# Replacements in an antibody Fv against a GIY-YIG domain

A lone tryptophan, on a strand near several tyrosines, marked the site on the target, a bacterial GIY-YIG domain-containing protein. All structures and outcomes here were computed, not measured, and real binding may differ.

Target sequence: MFYVYVLKSKKDGGLYIGCTNDLKKRIEGHNAGKSSYTKKYIPWQLIYYEAFISKEDAYSREHALKYNAQGLRRLKERLRYTLAQVM

Starting Fv: VH: QVQLVQSGAEVKKPGASVKVSCKASGYTSTRYPMNWMRQAPGQGLEWMGWIGPANGETTYADKFQGRVTFTLDTSISTAYMELSRLRSDDTAVYYCARPSDDDEEFDIIDIWGQGTLVTVSS VL: DVVMTQSPLSLPVTLGQPASISCRSSQSLRDYTPLYELHWYLQKPGQSPQLLIYEADDRFSGVPDRFSGSGSGTDFTLKISRVEAEDVGVYYCMQDLLGLPTFGQGTKLEIK

This is the structural model for those sequences.
Amino acid sequence: MFYVYVLKSKKDGGLYIGCTNDLKKRIEGHNAGKSSYTKKYIPWQLIYYEAFISKEDAYSREHALKYNAQGLRRLKERLRYTLAQVM
Amino acid sequence: QVQLVQSGAEVKKPGASVKVSCKASGYTSTRYPMNWMRQAPGQGLEWMGWIGPANGETTYADKFQGRVTFTLDTSISTAYMELSRLRSDDTAVYYCARPSDDDEEFDIIDIWGQGTLVTVSS
Amino acid sequence: DVVMTQSPLSLPVTLGQPASISCRSSQSLRDYTPLYELHWYLQKPGQSPQLLIYEADDRFSGVPDRFSGSGSGTDFTLKISRVEAEDVGVYYCMQDLLGLPTFGQGTKLEIK
């Protein structure tokens, strides 16, 4: 399984989008400071993921969320209650 | 180490087309798009667009929309850029570039081809 | 479209002296992440561009620590603490917000 996931920083509420085949290990890695891209805004909370059998489908979905403002905007609308929570 | 190797220099007349190839040697995934840039003599870098890894999705910078086509041949790990209706101001070095895949969460362009000089002259 | 403006465009420097290059964006480079999408490249004479600094202030692997990046919002700076002969070339800032890269005009660094 390949996962396209969305994290929300508890430090400043920013979002991060990634793709992995081991979701638990990847999130633990982010919160342990193993990625220079995310270590500045630890801790991170998983708020959403999608699972794919095909890695190519997962990559295509990750790409659409990262590089298409309408794709991410539509996802944020689906997550309005999640994003409104005080965390 | 992944390397991007581009086709050789070309001389073209106005109105012609050119097709530049970019072959990846070493491991690369379909996770990241292949970008194309150009650099006119004595000028800065200009992004032309990219071709996405899945389904061959493309995005072209507005300036090149309608004149440029990107394709992939995954069987030989090769990307192509074709620019049509060439003008003298298309004289430039053309580059392919992409993220290396060395770090799963590092999606910054860090690998560039050696460049392909295309000269358009009458 | 995000416009990147570099200054200076030409930078003659004496060996061993510091150098500073400014890059300004037409809009904030912060998006849906807390990280800035601003990167610095060096193009040495006759070579392809090479990555120096990514995400405003992180040095790429193998880049000497005399190179540093800083900045926030729309204003970013690349600094070289002591210029060496191998630092000659053209420096570009680049943003890649939403996968739509744009480059600054370039800053040509030369030893005077």

Binder residues carry HC (heavy chain) or LC (light chain), and unprefixed residues belong to the target. Numbering is sequential along each chain rather than by an antibody scheme.

## HC p.Arg31Met and HC p.Asn55Tyr

For this candidate, the predicted strength of binding shrank sharply. HC Arg31, in CDR-H1, had rested against Tyr59 and formed a salt bridge with Glu62, which neutral methionine could not reproduce. HC Asn55, in CDR-H2, had only grazed Ser60. The complex could not be modelled reliably, and neither replacement could be blamed alone.

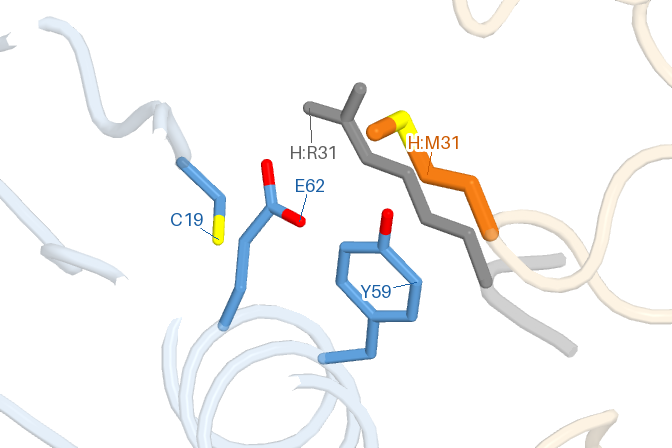
HC p.Arg31Met beside Tyr59 and Glu62, with the old side chain gray, the new one orange and target residues blue. Throughout, dashed lines are the polar contacts of just the one model drawn; some don't hold up in repeat predictions, and the text doesn't count them.

## LC p.Pro34Leu and LC p.Leu35Met

When the binder took on these CDR-L1 replacements, its modelled engagement was preserved. LC Pro34 had contacted Gly14, Tyr41 and Trp44, with a backbone hydrogen bond to Tyr41, whereas leucine merely brushed Leu15. LC Tyr32 also lost Leu72. LC Met35 kept Tyr41 and exchanged Tyr37 for Trp44, perhaps compensating. Neither replacement was kept.

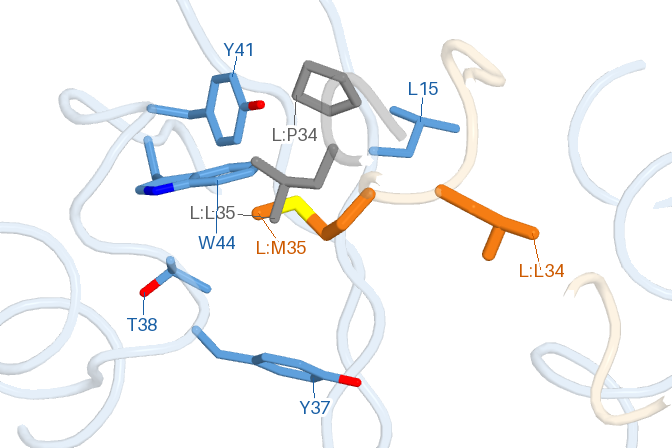
LC p.Pro34Leu and LC p.Leu35Met near Leu15, Tyr41 and Trp44, with the old binder laid onto the new pose.

## HC p.Thr30Val and HC p.Arg31His

With this pair, predicted affinity fell steeply. HC Thr30, in CDR-H1, had lain at the fringe of Glu56 and Tyr59. Histidine, shorter than arginine and mostly uncharged, probably served Glu62 poorly, but the candidate's placement was too uncertain to confirm this.

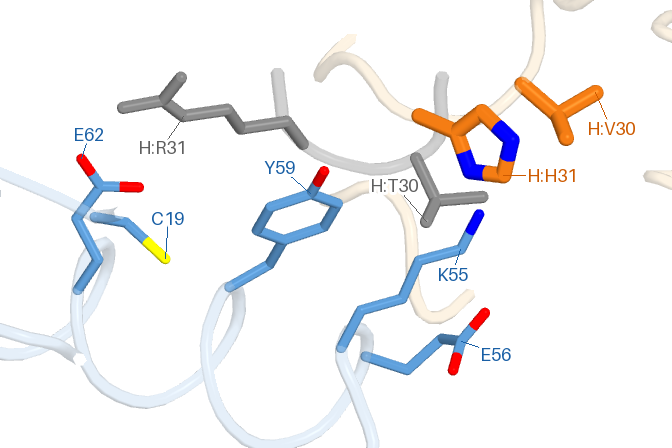
HC p.Thr30Val and HC p.Arg31His near Glu56, Tyr59 and Glu62, laid onto the earlier design's pose.

## HC p.Trp50Tyr and LC p.Tyr32Thr

This candidate was predicted to bind neither better nor worse than the best design so far, and was set aside. HC Tyr50, in CDR-H2, retained tryptophan's contact with His63 and added a hydrogen bond to it. LC Thr32 gave up tyrosine's backbone pairing with Leu15 and its packing against Ile17, Lys66 and Leu72, while LC Pro34 lost Trp44. Gain and loss may have cancelled.

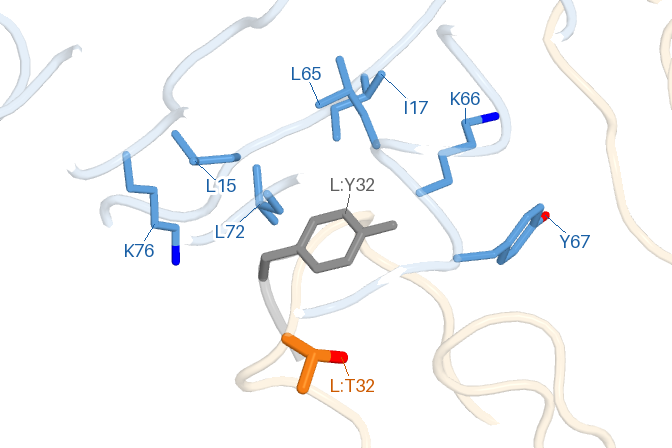
LC p.Tyr32Thr with Leu15, Ile17, Lys66 and Leu72.

## HC p.Arg31Leu and LC p.Glu37Asp

For this variant, computed binding strength shrank greatly, and no dependable arrangement emerged. LC Glu37, in CDR-L1, had made no stable target contact, so suspicion fell on the missing HC Arg31 salt bridge, although an indirect effect of the aspartate remained possible.

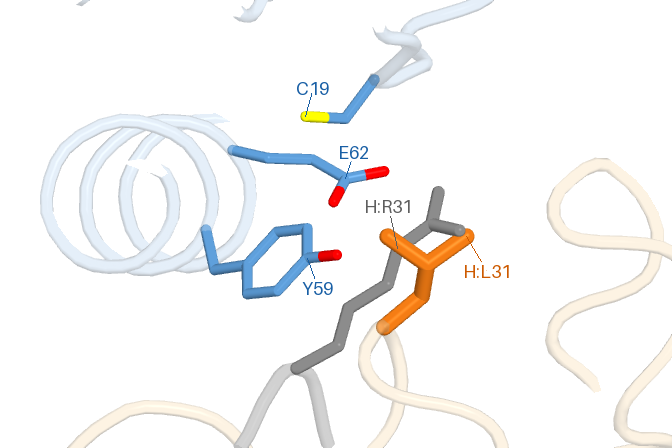
HC p.Arg31Leu with Cys19, Tyr59 and Glu62.

## HC p.Asp107Trp

Once the binder took on this CDR-H3 tryptophan, its engagement was expected to hold. A salt bridge to Lys66 gave way to packing along the helix at Glu62, His63, Lys66 and Tyr67. The broader contact apparently only repaid the lost charge pair, and the starting design stood.

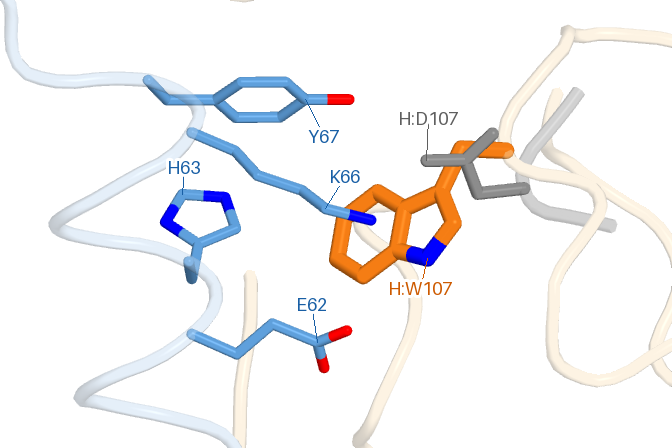
HC p.Asp107Trp with Glu62, His63, Lys66 and Tyr67.

## HC p.Glu57Lys and HC p.Glu105Asp

With these replacements, predicted affinity stayed about where it was. The charge reversal in CDR-H2 removed only glancing contacts with Ser60 and His63. In CDR-H3, HC Asp105 packed against Tyr16 instead of Arg26 and His30, yet kept the Tyr16 hydrogen bond and Arg26 salt bridge, suggesting that the shorter acid sufficed. The pair was not adopted.

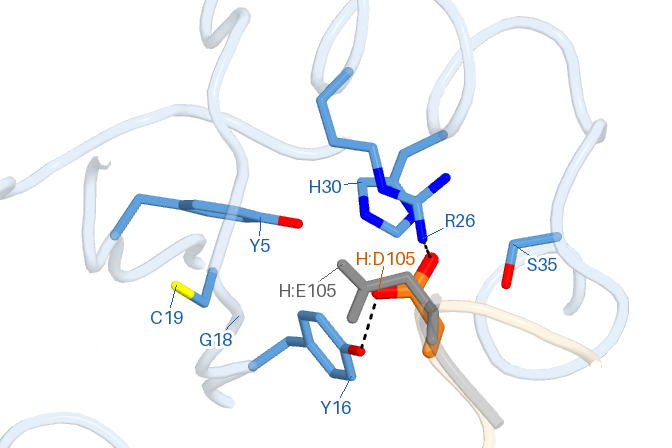
HC p.Glu105Asp with Tyr16, Arg26 and His30.

## HC p.Thr30Val and LC p.Leu35Phe

In the prediction, this candidate looked like a better binder than the best design so far. LC Leu35 had touched Tyr37 and Tyr41; phenylalanine also reached Tyr16, Thr38 and Trp44, plausibly because its broad ring suited this aromatic cluster. HC Val30, like threonine, only skimmed Glu56 and Tyr59. Both were carried forward, their contributions unseparated.

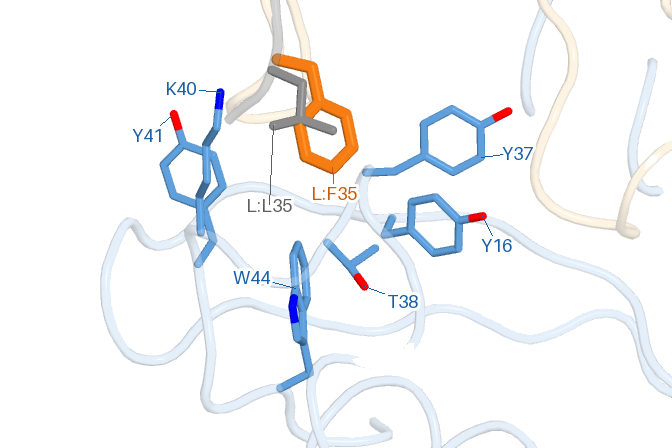
LC p.Leu35Phe among Tyr16, Tyr37, Thr38, Tyr41 and Trp44.

## HC p.Gly52Phe

For this variant, the predicted strength of binding grew. Glycine in CDR-H2 had offered no lasting contact, whereas phenylalanine lay against Tyr59, Ser60 and His63, probably filling vacant space along the helix. LC Leu98, in CDR-L3, also gained contact with Tyr67. The replacement was kept.

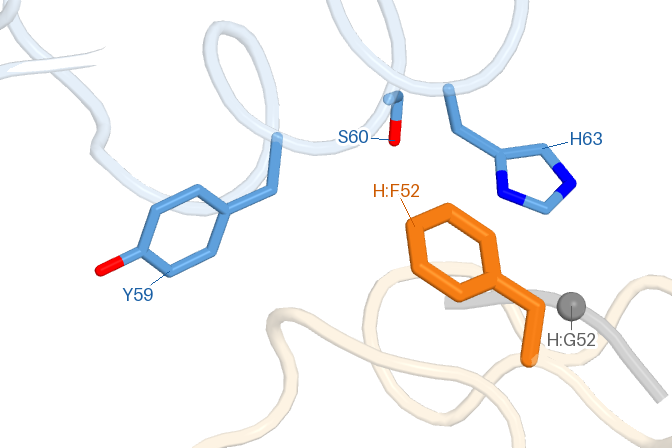
HC p.Gly52Phe with Tyr59, Ser60 and His63.

## HC p.Val30Thr

When the binder took threonine back, its modelled engagement was maintained. Valine's packing against Tyr59, present by this stage, faded to a light touch, while HC Ala54 met Glu56. This indifference suggested that LC Phe35 had supplied the earlier paired gain. HC Val30 stayed.

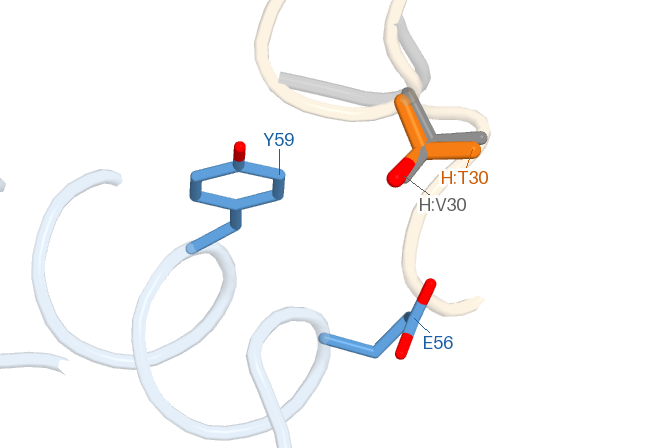
HC p.Val30Thr with Glu56 and Tyr59.

## HC p.Arg31Leu and LC p.Tyr32Trp

With this pair, computed affinity fell far below that of the best design so far. LC Trp32 reproduced tyrosine's contacts, and HC Leu31 still met Tyr59, but the Glu62 salt bridge vanished. So did a hydrogen bond from HC Glu105 to Tyr5 and the contact of LC Leu98 with Tyr67. Hydrophobic packing seemed unable to stand in for arginine's charge.

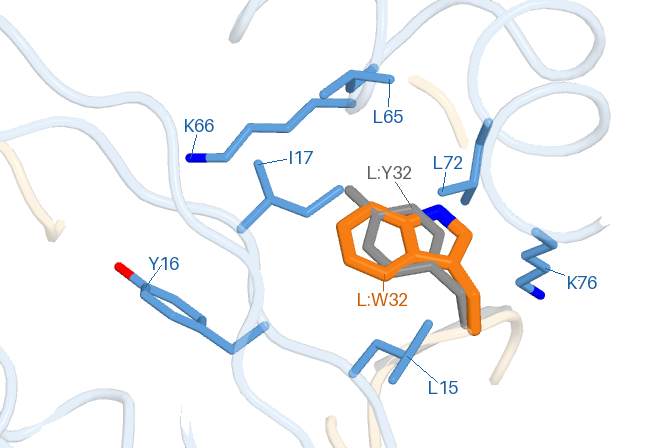
LC p.Tyr32Trp with Leu15, Ile17, Lys66 and Leu72.

## HC p.Pro33Asn and HC p.Glu105Asp

This candidate was modelled as a better binder than the best design so far, and both replacements were adopted. In CDR-H1, HC Asn33 hydrogen-bonded to His63, where proline had only packed. HC Asp105 retained Tyr16 and Arg26 as partners, losing the Tyr5 hydrogen bond but escaping the like charge of Glu62. HC Arg31 also no longer lay near Arg26. The new bond and reduced repulsion could each have helped, although the same aspartate had brought no gain in its earlier pairing.

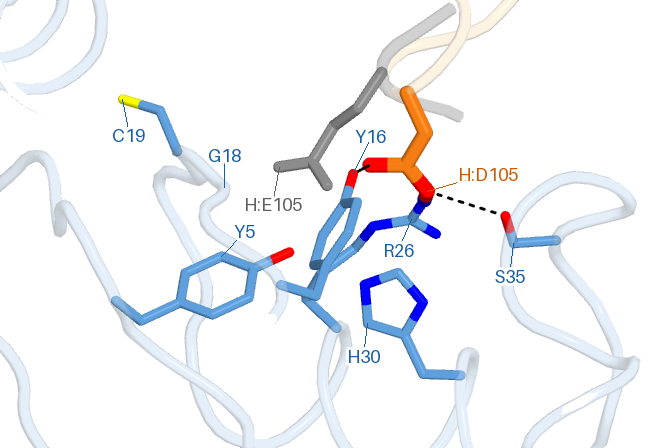
HC p.Glu105Asp with Tyr5, Tyr16 and Arg26.

## HC p.Phe52Ile

For the isoleucine variant, predicted binding strength shrank. The branched side chain reached His63 but lost Tyr59 and Ser60. Hydrophobicity alone appeared insufficient without the span of a ring, and phenylalanine was retained.

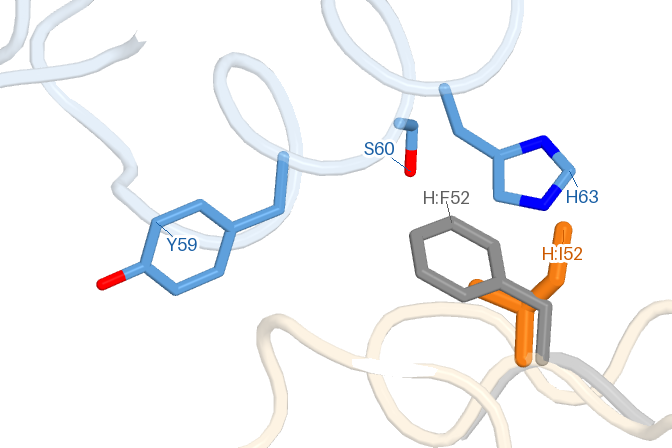
HC p.Phe52Ile with Tyr59, Ser60 and His63.

## HC p.Arg31Leu and HC p.Glu104Gln

When the binder took on these neutral residues, its predicted engagement was severely impaired. HC Leu31 kept Tyr59 but not Glu62. HC Gln104, in CDR-H3, forfeited a hydrogen bond to Thr20 and a salt bridge to Arg26, which it now scarcely reached. Elsewhere, HC Asp107 lost Lys66, HC Phe52 lost Ser60 and LC Phe35 lost Tyr16, suggesting a general loosening.

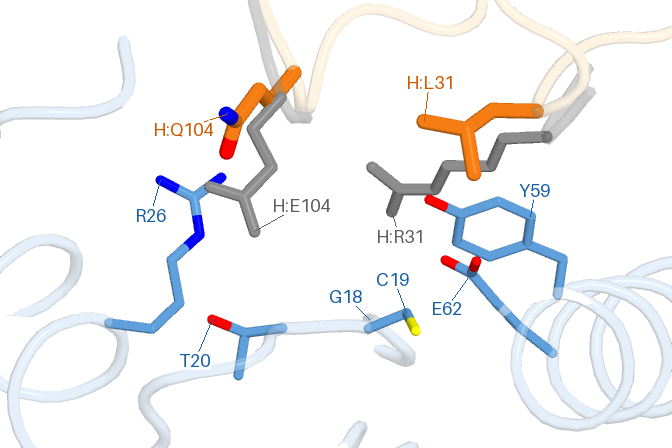
HC p.Arg31Leu and HC p.Glu104Gln with Thr20, Arg26, Tyr59 and Glu62.

## LC p.Glu37Phe

With this replacement, expected affinity stayed level. Neither side chain engaged the target consistently. New contacts from LC Tyr54 to Tyr37 and from LC Leu98 to Ala69 may have offset the lost backbone hydrogen bond between LC Pro34 and Tyr41. Glutamate remained.

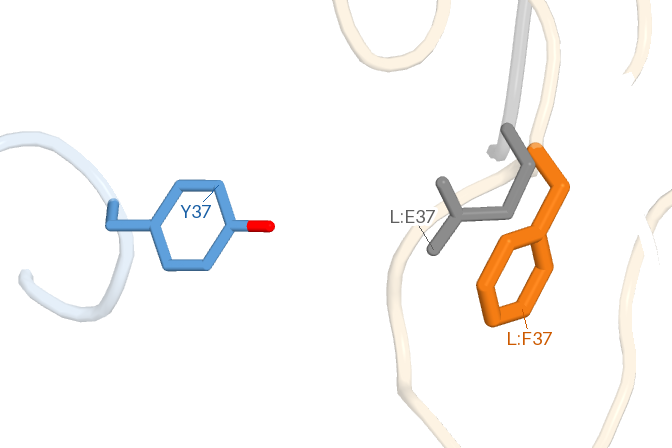
LC p.Glu37Phe with the target's Tyr37.

## The combined replacements

The best design overall carried HC p.Thr30Val, HC p.Pro33Asn, HC p.Gly52Phe, HC p.Glu105Asp and LC p.Leu35Phe. It was predicted to bind far better than the start, through a confidently modelled interface.

Final Fv: VH: QVQLVQSGAEVKKPGASVKVSCKASGYTSVRYNMNWMRQAPGQGLEWMGWIFPANGETTYADKFQGRVTFTLDTSISTAYMELSRLRSDDTAVYYCARPSDDDEDFDIIDIWGQGTLVTVSS VL: DVVMTQSPLSLPVTLGQPASISCRSSQSLRDYTPFYELHWYLQKPGQSPQLLIYEADDRFSGVPDRFSGSGSGTDFTLKISRVEAEDVGVYYCMQDLLGLPTFGQGTKLEIK

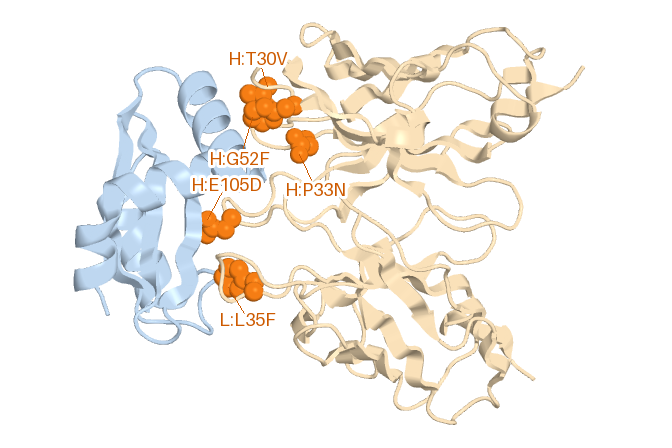
The whole final complex, with the target pale blue, the binder pale orange and side chains that differ from the start as orange spheres.

The predictions favored aromatic rings at two sites: LC Phe35 in the cluster around Trp44, and HC Phe52 across Tyr59, Ser60 and His63. They also favored complementary charges, with HC Arg31 facing Glu62 and the acids HC Glu104 and HC Asp105 facing Arg26. The shorter acid did best together with HC Asn33, a hydrogen-bond partner for His63. Light-chain salt bridges to Asp12 and Lys40 were present in the final design but went untested.

HC positions 30 and 107 and LC position 37 tolerated the single replacements tried. The predictions argued against trading the ring of HC Phe52 for a smaller branched side chain and, above all, against removing HC Arg31: although it was never replaced alone, every candidate lacking it fared far worse.